# Mutating a nanobody against a Paenibacillus DUF2533 protein

A lysine near the C terminus of the target, a DUF2533 domain-containing protein from Paenibacillus, met all three binding loops (CDRs) of the starting nanobody. Nearby lay a hydrophobic patch and a helix lined with glutamates. All structures and binding effects described here were computed rather than measured.

Target sequence: MNVHEAITNHTRKQNAHLERFLELENEREAAIEEAIALCIAGEPFSVDAINAATDRINRHARNGISPTRVHVTPDMVREAARKKLK

Starting nanobody: EVQLVESGGGLVQPGGSLRLSCAASGFIFEISTMSWVRQAPGKGLEWVATIAGLRSHTDYVDSVKGRFTISRDNAKKSLYLQMNSLRAEDTAVYYCAKISEFSNTIYSRGQGTLVTVSS

That lysine was the target's Lys84. Numbering is sequential along each chain, and every mutation was in the nanobody, whose starting sequence served as the first lead.

## A52S

Ala52 in CDR2 had no steady contact with the target. A52S was expected to improve binding, and this design became the current lead. Serine made no steady contact either, and hydrogen bonds from the nanobody's Thr33 and Leu54 to target Lys84 disappeared, so the contacts did not explain the gain.

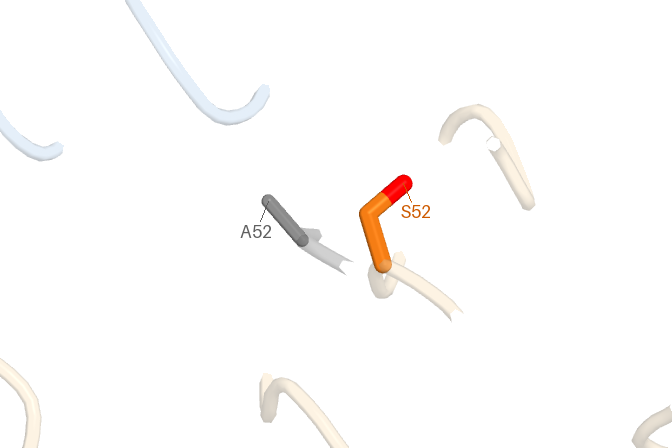
A52S is shown with the old side chain gray and the new one orange; target residues, blue in close-ups, are too distant to appear. These views use one predicted model apiece and draw its polar contacts as dashes; the text counts only contacts that most of the models share.

## I31V

Ile31 in CDR1 rested against target Ile36 and Ala37, with its backbone hydrogen-bonded to Lys84. In silico, I31V lowered affinity sharply. Valine kept the hydrogen bond but lost the packing, suggesting that isoleucine's extra carbon was needed to reach the helix.

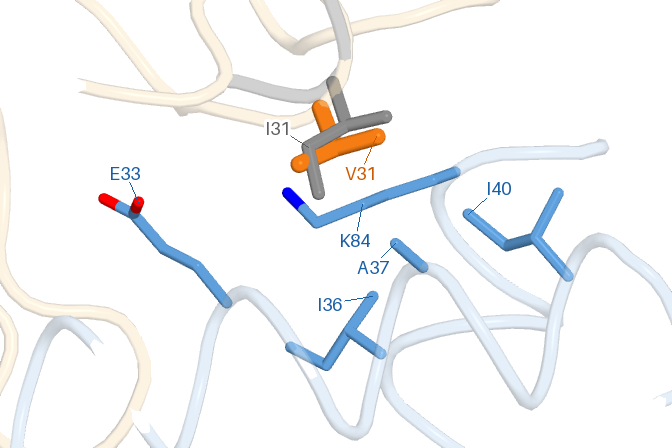
I31V is shown with target Ile36, Ala37 and Lys84.

## R55K

Arg55 in CDR2 lay along target Leu85 and Lys86 and hydrogen-bonded to the Leu85 backbone. In the R55K variant, predicted recognition was intact, but the current lead kept arginine. Lysine preserved the packing without the hydrogen bond, which therefore seemed dispensable.

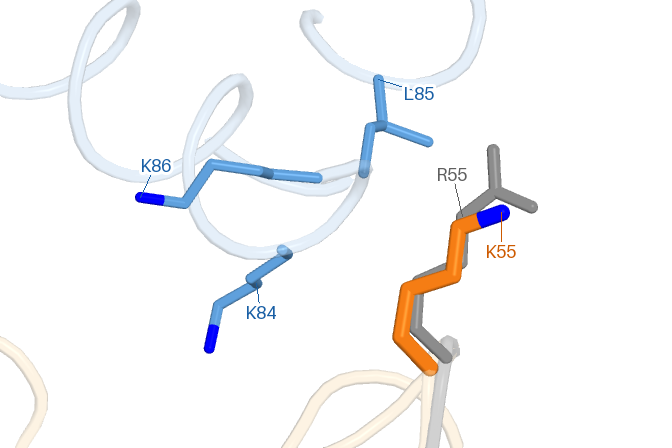
R55K is shown with target Lys84, Leu85 and Lys86.

## R55V

R55V put a short, branched side chain where Arg55 had met target Leu85 and Lys86. Modelled binding strength seemed far lower than for the current lead. No reliable pose emerged, so lost reach was only a possible explanation.

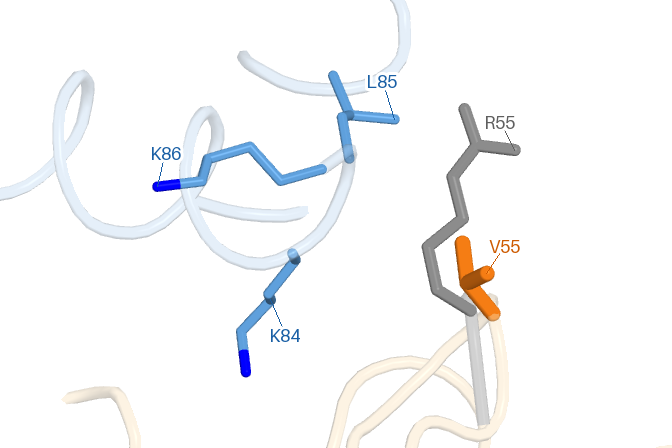
R55V is overlaid on the earlier pose beside target Lys84, Leu85 and Lys86.

## I28V

Ile28 in CDR1 touched target Glu33 through its side chain and a backbone hydrogen bond. Relative to the current lead, I28V made the predicted interaction weaker. Only the hydrogen bond remained, and as at position 31, valine was probably too short.

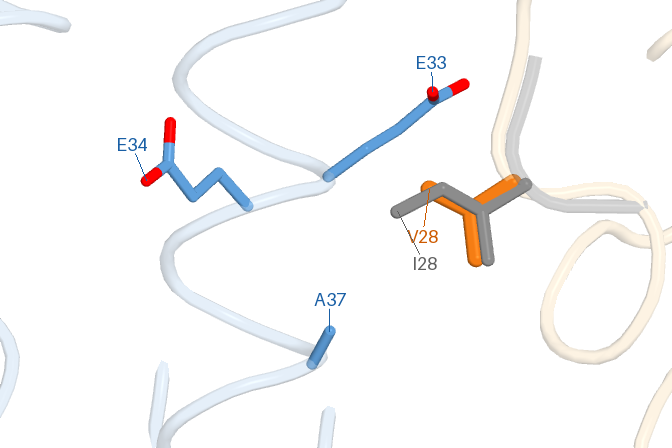
I28V is shown with target Glu33, Glu34 and Ala37.

## R55Y

R55Y placed an aromatic ring where Arg55 had lain against target Leu85 and Lys86. The computed outcome for engagement was a loss. Tyrosine retained arginine's contacts and also touched target Lys84, so contacts alone did not explain this. Together, the substitutions here suggested a preference for a long, flexible, positively charged side chain.

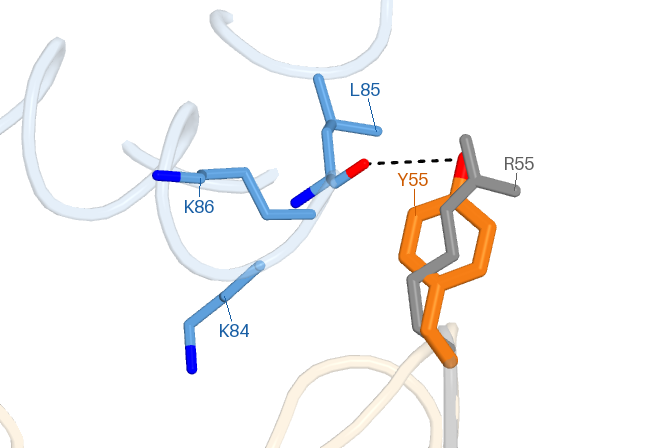
R55Y is shown with target Lys84, Leu85 and Lys86.

## S32N

Ser32 in CDR1 only grazed target Glu33. S32N was expected to weaken binding. Asparagine formed a hydrogen bond to Glu33, but the nanobody's Leu54 left target Ile40, and its His57 lost a hydrogen bond to the target's Lys86 backbone. The local gain may have come at the cost of shifting CDR2.

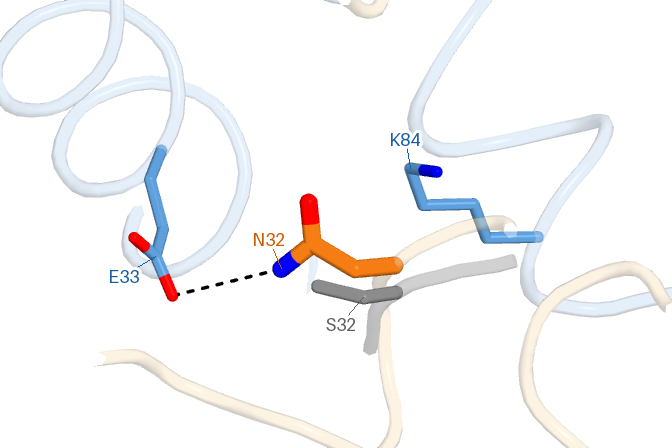
S32N is shown with target Glu33 and Lys84.

## I31T and I99V

This design changed Ile31, which contacted target Ile36, Ala37 and Lys84, and CDR3's Ile99, which had no steady target contact. In silico, I31T with I99V greatly lowered affinity. Thr31 kept the backbone bond but packed against target Ile40 instead, and the nanobody's Glu101 lost target Ile32. A smaller, polar residue plausibly suited the hydrophobic patch poorly, although I99V may also have contributed.

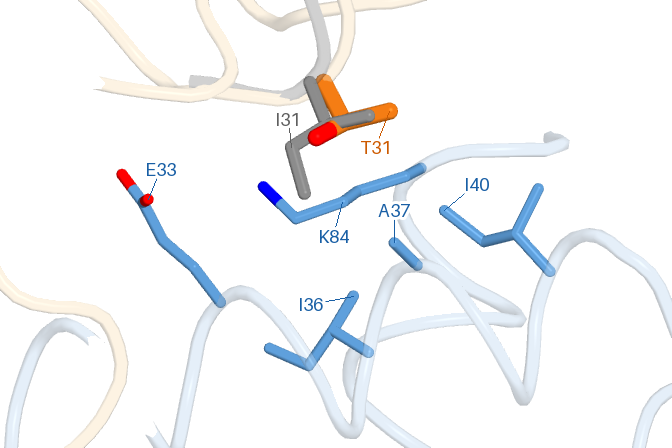
I31T is shown with target Ile36, Ala37, Ile40 and Lys84.

## E101L

Glu101 in CDR3 leaned on target Ile32 and Ile36 and formed a salt bridge with Lys84, while sitting near the like-charged Glu33. In the E101L variant, predicted recognition was far poorer. The complex had no dependable pose. Losing the salt bridge probably outweighed any relief of repulsion.

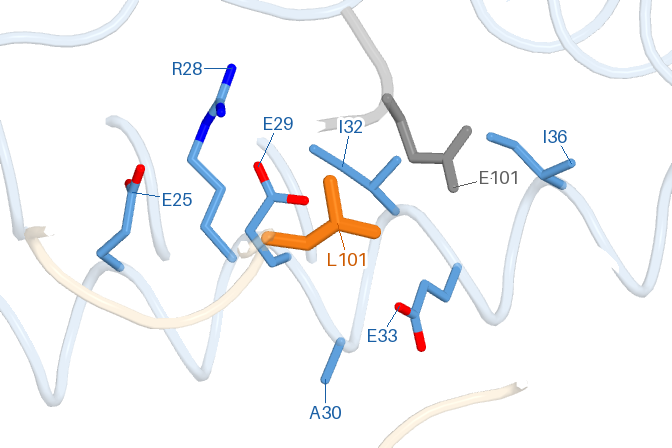
E101L is overlaid on the earlier pose beside target Glu29, Ile32, Glu33 and Ile36.

## F102S

Phe102 in CDR3 nestled among target Ile32, Val72, Met76 and Ala80. Computed binding strength for F102S seemed far lower than for the current lead. The variant's placement was uncertain, but a small, polar serine presumably could not cover this hydrophobic surface.

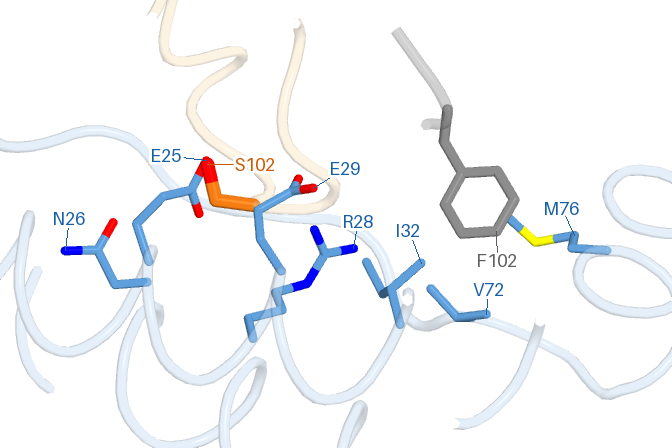
F102S is overlaid on the earlier pose beside target Ile32, Val72 and Met76.

## K98R

Lys98 in CDR3 formed a salt bridge with target Glu33. Relative to the current lead, K98R made the modelled interaction weaker. Arginine kept the bridge, but the nanobody's Ile31 lost contact with target Ile36, perhaps because the bulkier charged group disturbed the fit.

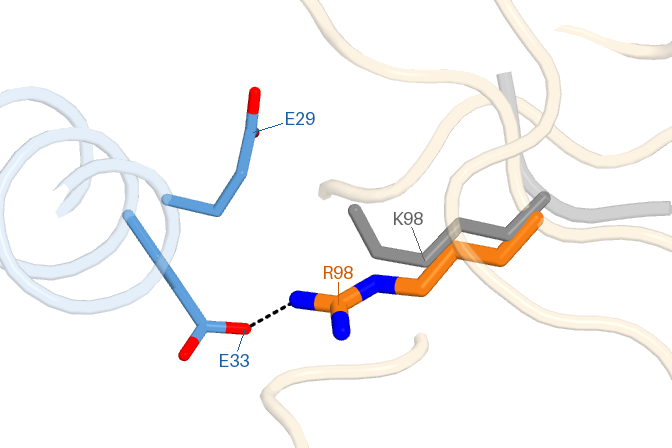
K98R is shown with target Glu29 and Glu33.

## K98H

K98H replaced the same lysine, paired with target Glu33, with a shorter, mostly neutral residue. The predicted outcome was a large loss of engagement. A hydrogen bond replaced the salt bridge, and the nanobody's Glu101 lost target Ile32. Taken with K98R, this suggested that both charge and shape mattered.

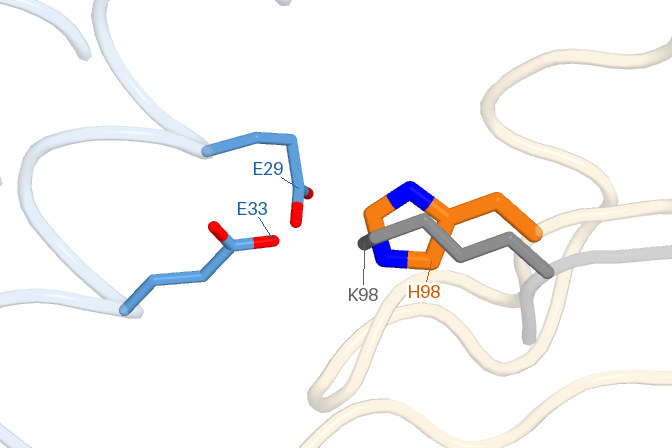
K98H is shown with target Glu29 and Glu33.

## S100G

Ser100 in CDR3 hydrogen-bonded to target Glu29. S100G was expected to improve binding and joined A52S in the current lead. Glycine scarcely met Glu29, but the backbone of neighbouring Glu101 now bonded to it. Removing the side chain may have let the loop settle better, despite lost packing against target Ala37 and Ile40.

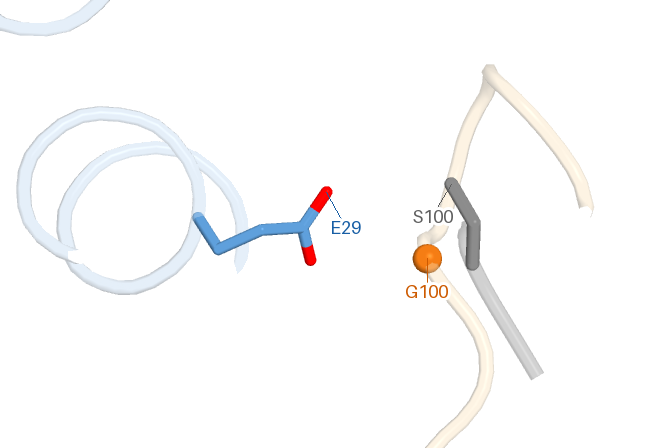
S100G is shown with target Glu29.

## G100K and Y107F

Gly100 brushed target Glu29, while CDR3's Tyr107 covered target Glu25, Asn26 and Glu29 and hydrogen-bonded to Asn26. In silico, G100K with Y107F raised affinity, and both were carried forward.

Lys100 formed a salt bridge with target Glu25, although it also approached the target's positive Arg69. Phe107 kept the ring packing without the hydrogen bond, and the nanobody's Leu54 regained target Ile40. The new bridge was a plausible contributor, but neither mutation was tested alone.

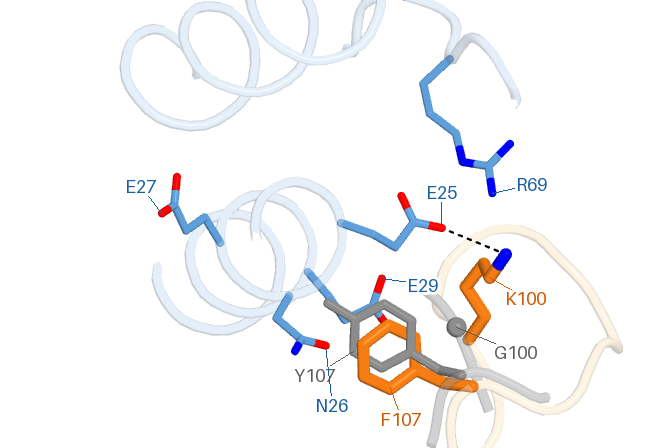
G100K and Y107F are shown with target Glu25, Asn26, Glu29 and Arg69.

## F27W

Phe27 in CDR1 made only glancing contact with target Glu33. In the F27W variant, predicted recognition was much poorer. Tryptophan had no steady target contact, and neighbouring Ile28 lost its backbone hydrogen bond to Glu33. The larger ring may have distorted the loop.

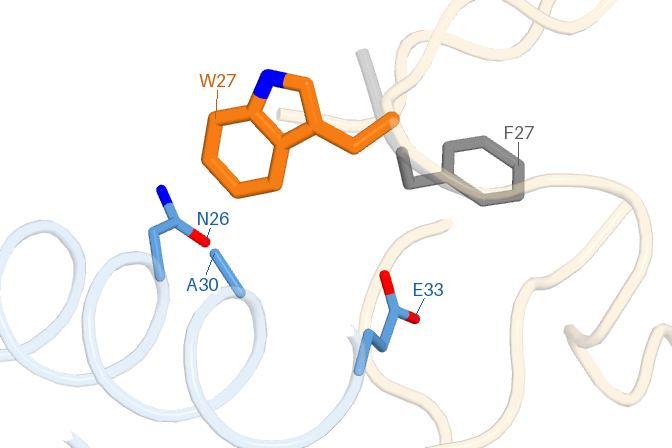
F27W is shown with target Asn26, Ala30 and Glu33.

## I31V and K100R

In the current lead, Ile31 touched target Glu33, Ile36 and Lys84, and Lys100 paired with target Glu25. With I31V and K100R, modelled binding strength seemed far lower. Arg100 reproduced lysine's contacts, whereas Val31 kept its backbone bond but packed only against target Ala37. Given its earlier result alone, I31V was the likelier cause.

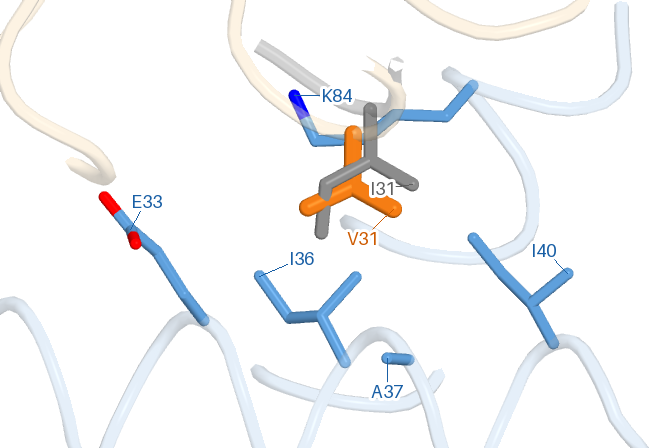
I31V is shown with target Glu33, Ile36, Ala37 and Lys84.

## T105G

Thr105 in CDR3 made no lasting contact with the target. Relative to the current lead, T105G made the predicted interaction much weaker. Glycine made none either, yet contacts shifted elsewhere: the nanobody's Phe102 gained a backbone bond to target Arg28, and its Ile31 traded packing against target Glu33 and Lys84 for Ile40. Threonine may have helped hold CDR3 in shape.

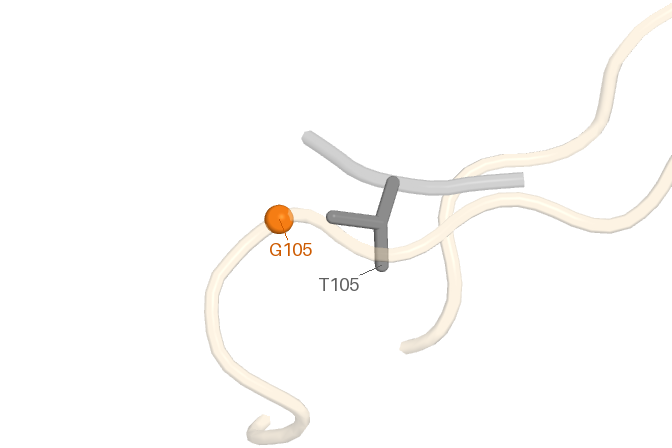
T105G is shown with no target residue near enough to draw.

## F107K

Phe107 in CDR3 lay across target Glu25, Asn26 and Glu29. The computed outcome of F107K was a large loss of engagement. Lysine hydrogen-bonded to Asn26 and touched Glu29, but that glutamate lost its bonds to the nanobody's Lys98 and Glu101. A broad ring apparently supported this region better than another positive charge.

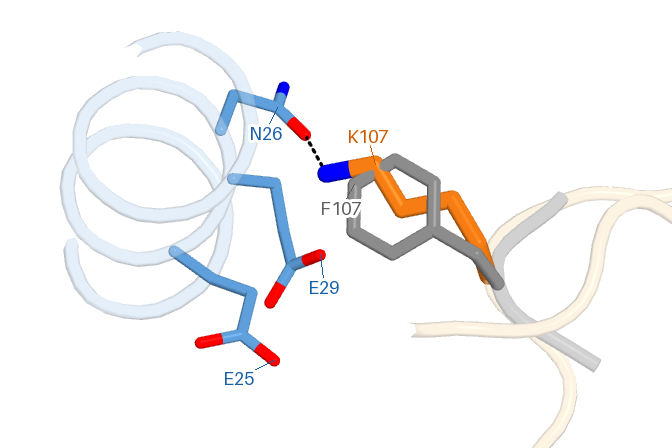
F107K is shown with target Glu25, Asn26 and Glu29.

## What this target wants from a binder

The best design came from the G100K and Y107F step. Relative to the start, it carried A52S, S100K and Y107F, and it was predicted to bind far better, with a confidently modelled interface.

Final nanobody: EVQLVESGGGLVQPGGSLRLSCAASGFIFEISTMSWVRQAPGKGLEWVATISGLRSHTDYVDSVKGRFTISRDNAKKSLYLQMNSLRAEDTAVYYCAKIKEFSNTIFSRGQGTLVTVSS

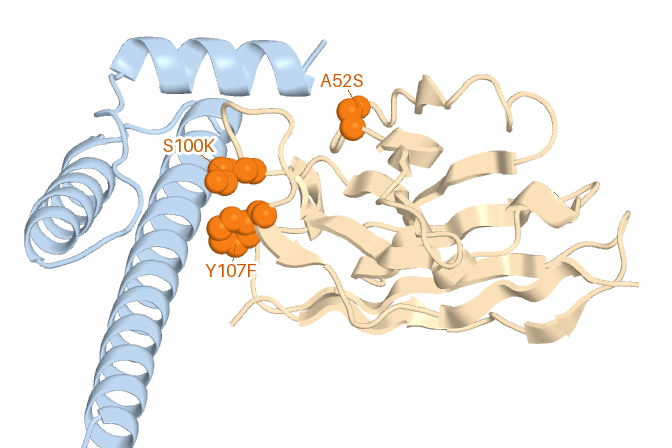
The final complex is shown with the target pale blue, the nanobody pale orange and side chains that differ from the start as orange spheres.

On the target's hydrophobic surface, the predictions favored the nanobody's large Phe102 against target Ile32, Val72 and Met76, and its Ile31 against target Ile36. Along the acidic helix, they favored Ile28 against target Glu33, Lys98 paired with target Glu29 and Glu33, and, as a combination, Lys100 near target Glu25 with an aromatic Phe107. At the target's C terminus, they favored an acidic Glu101 opposite target Lys84 and a long, basic residue at nanobody position 55.

The predictions argued against shortening the nanobody's contacting isoleucines, removing its interface rings or the charge at 98 or 101, and enlarging residues 27, 32 or 98. They also favored Ser52 over alanine and Thr105 over glycine, so loop residues without steady target contact deserved as much care as those at the interface.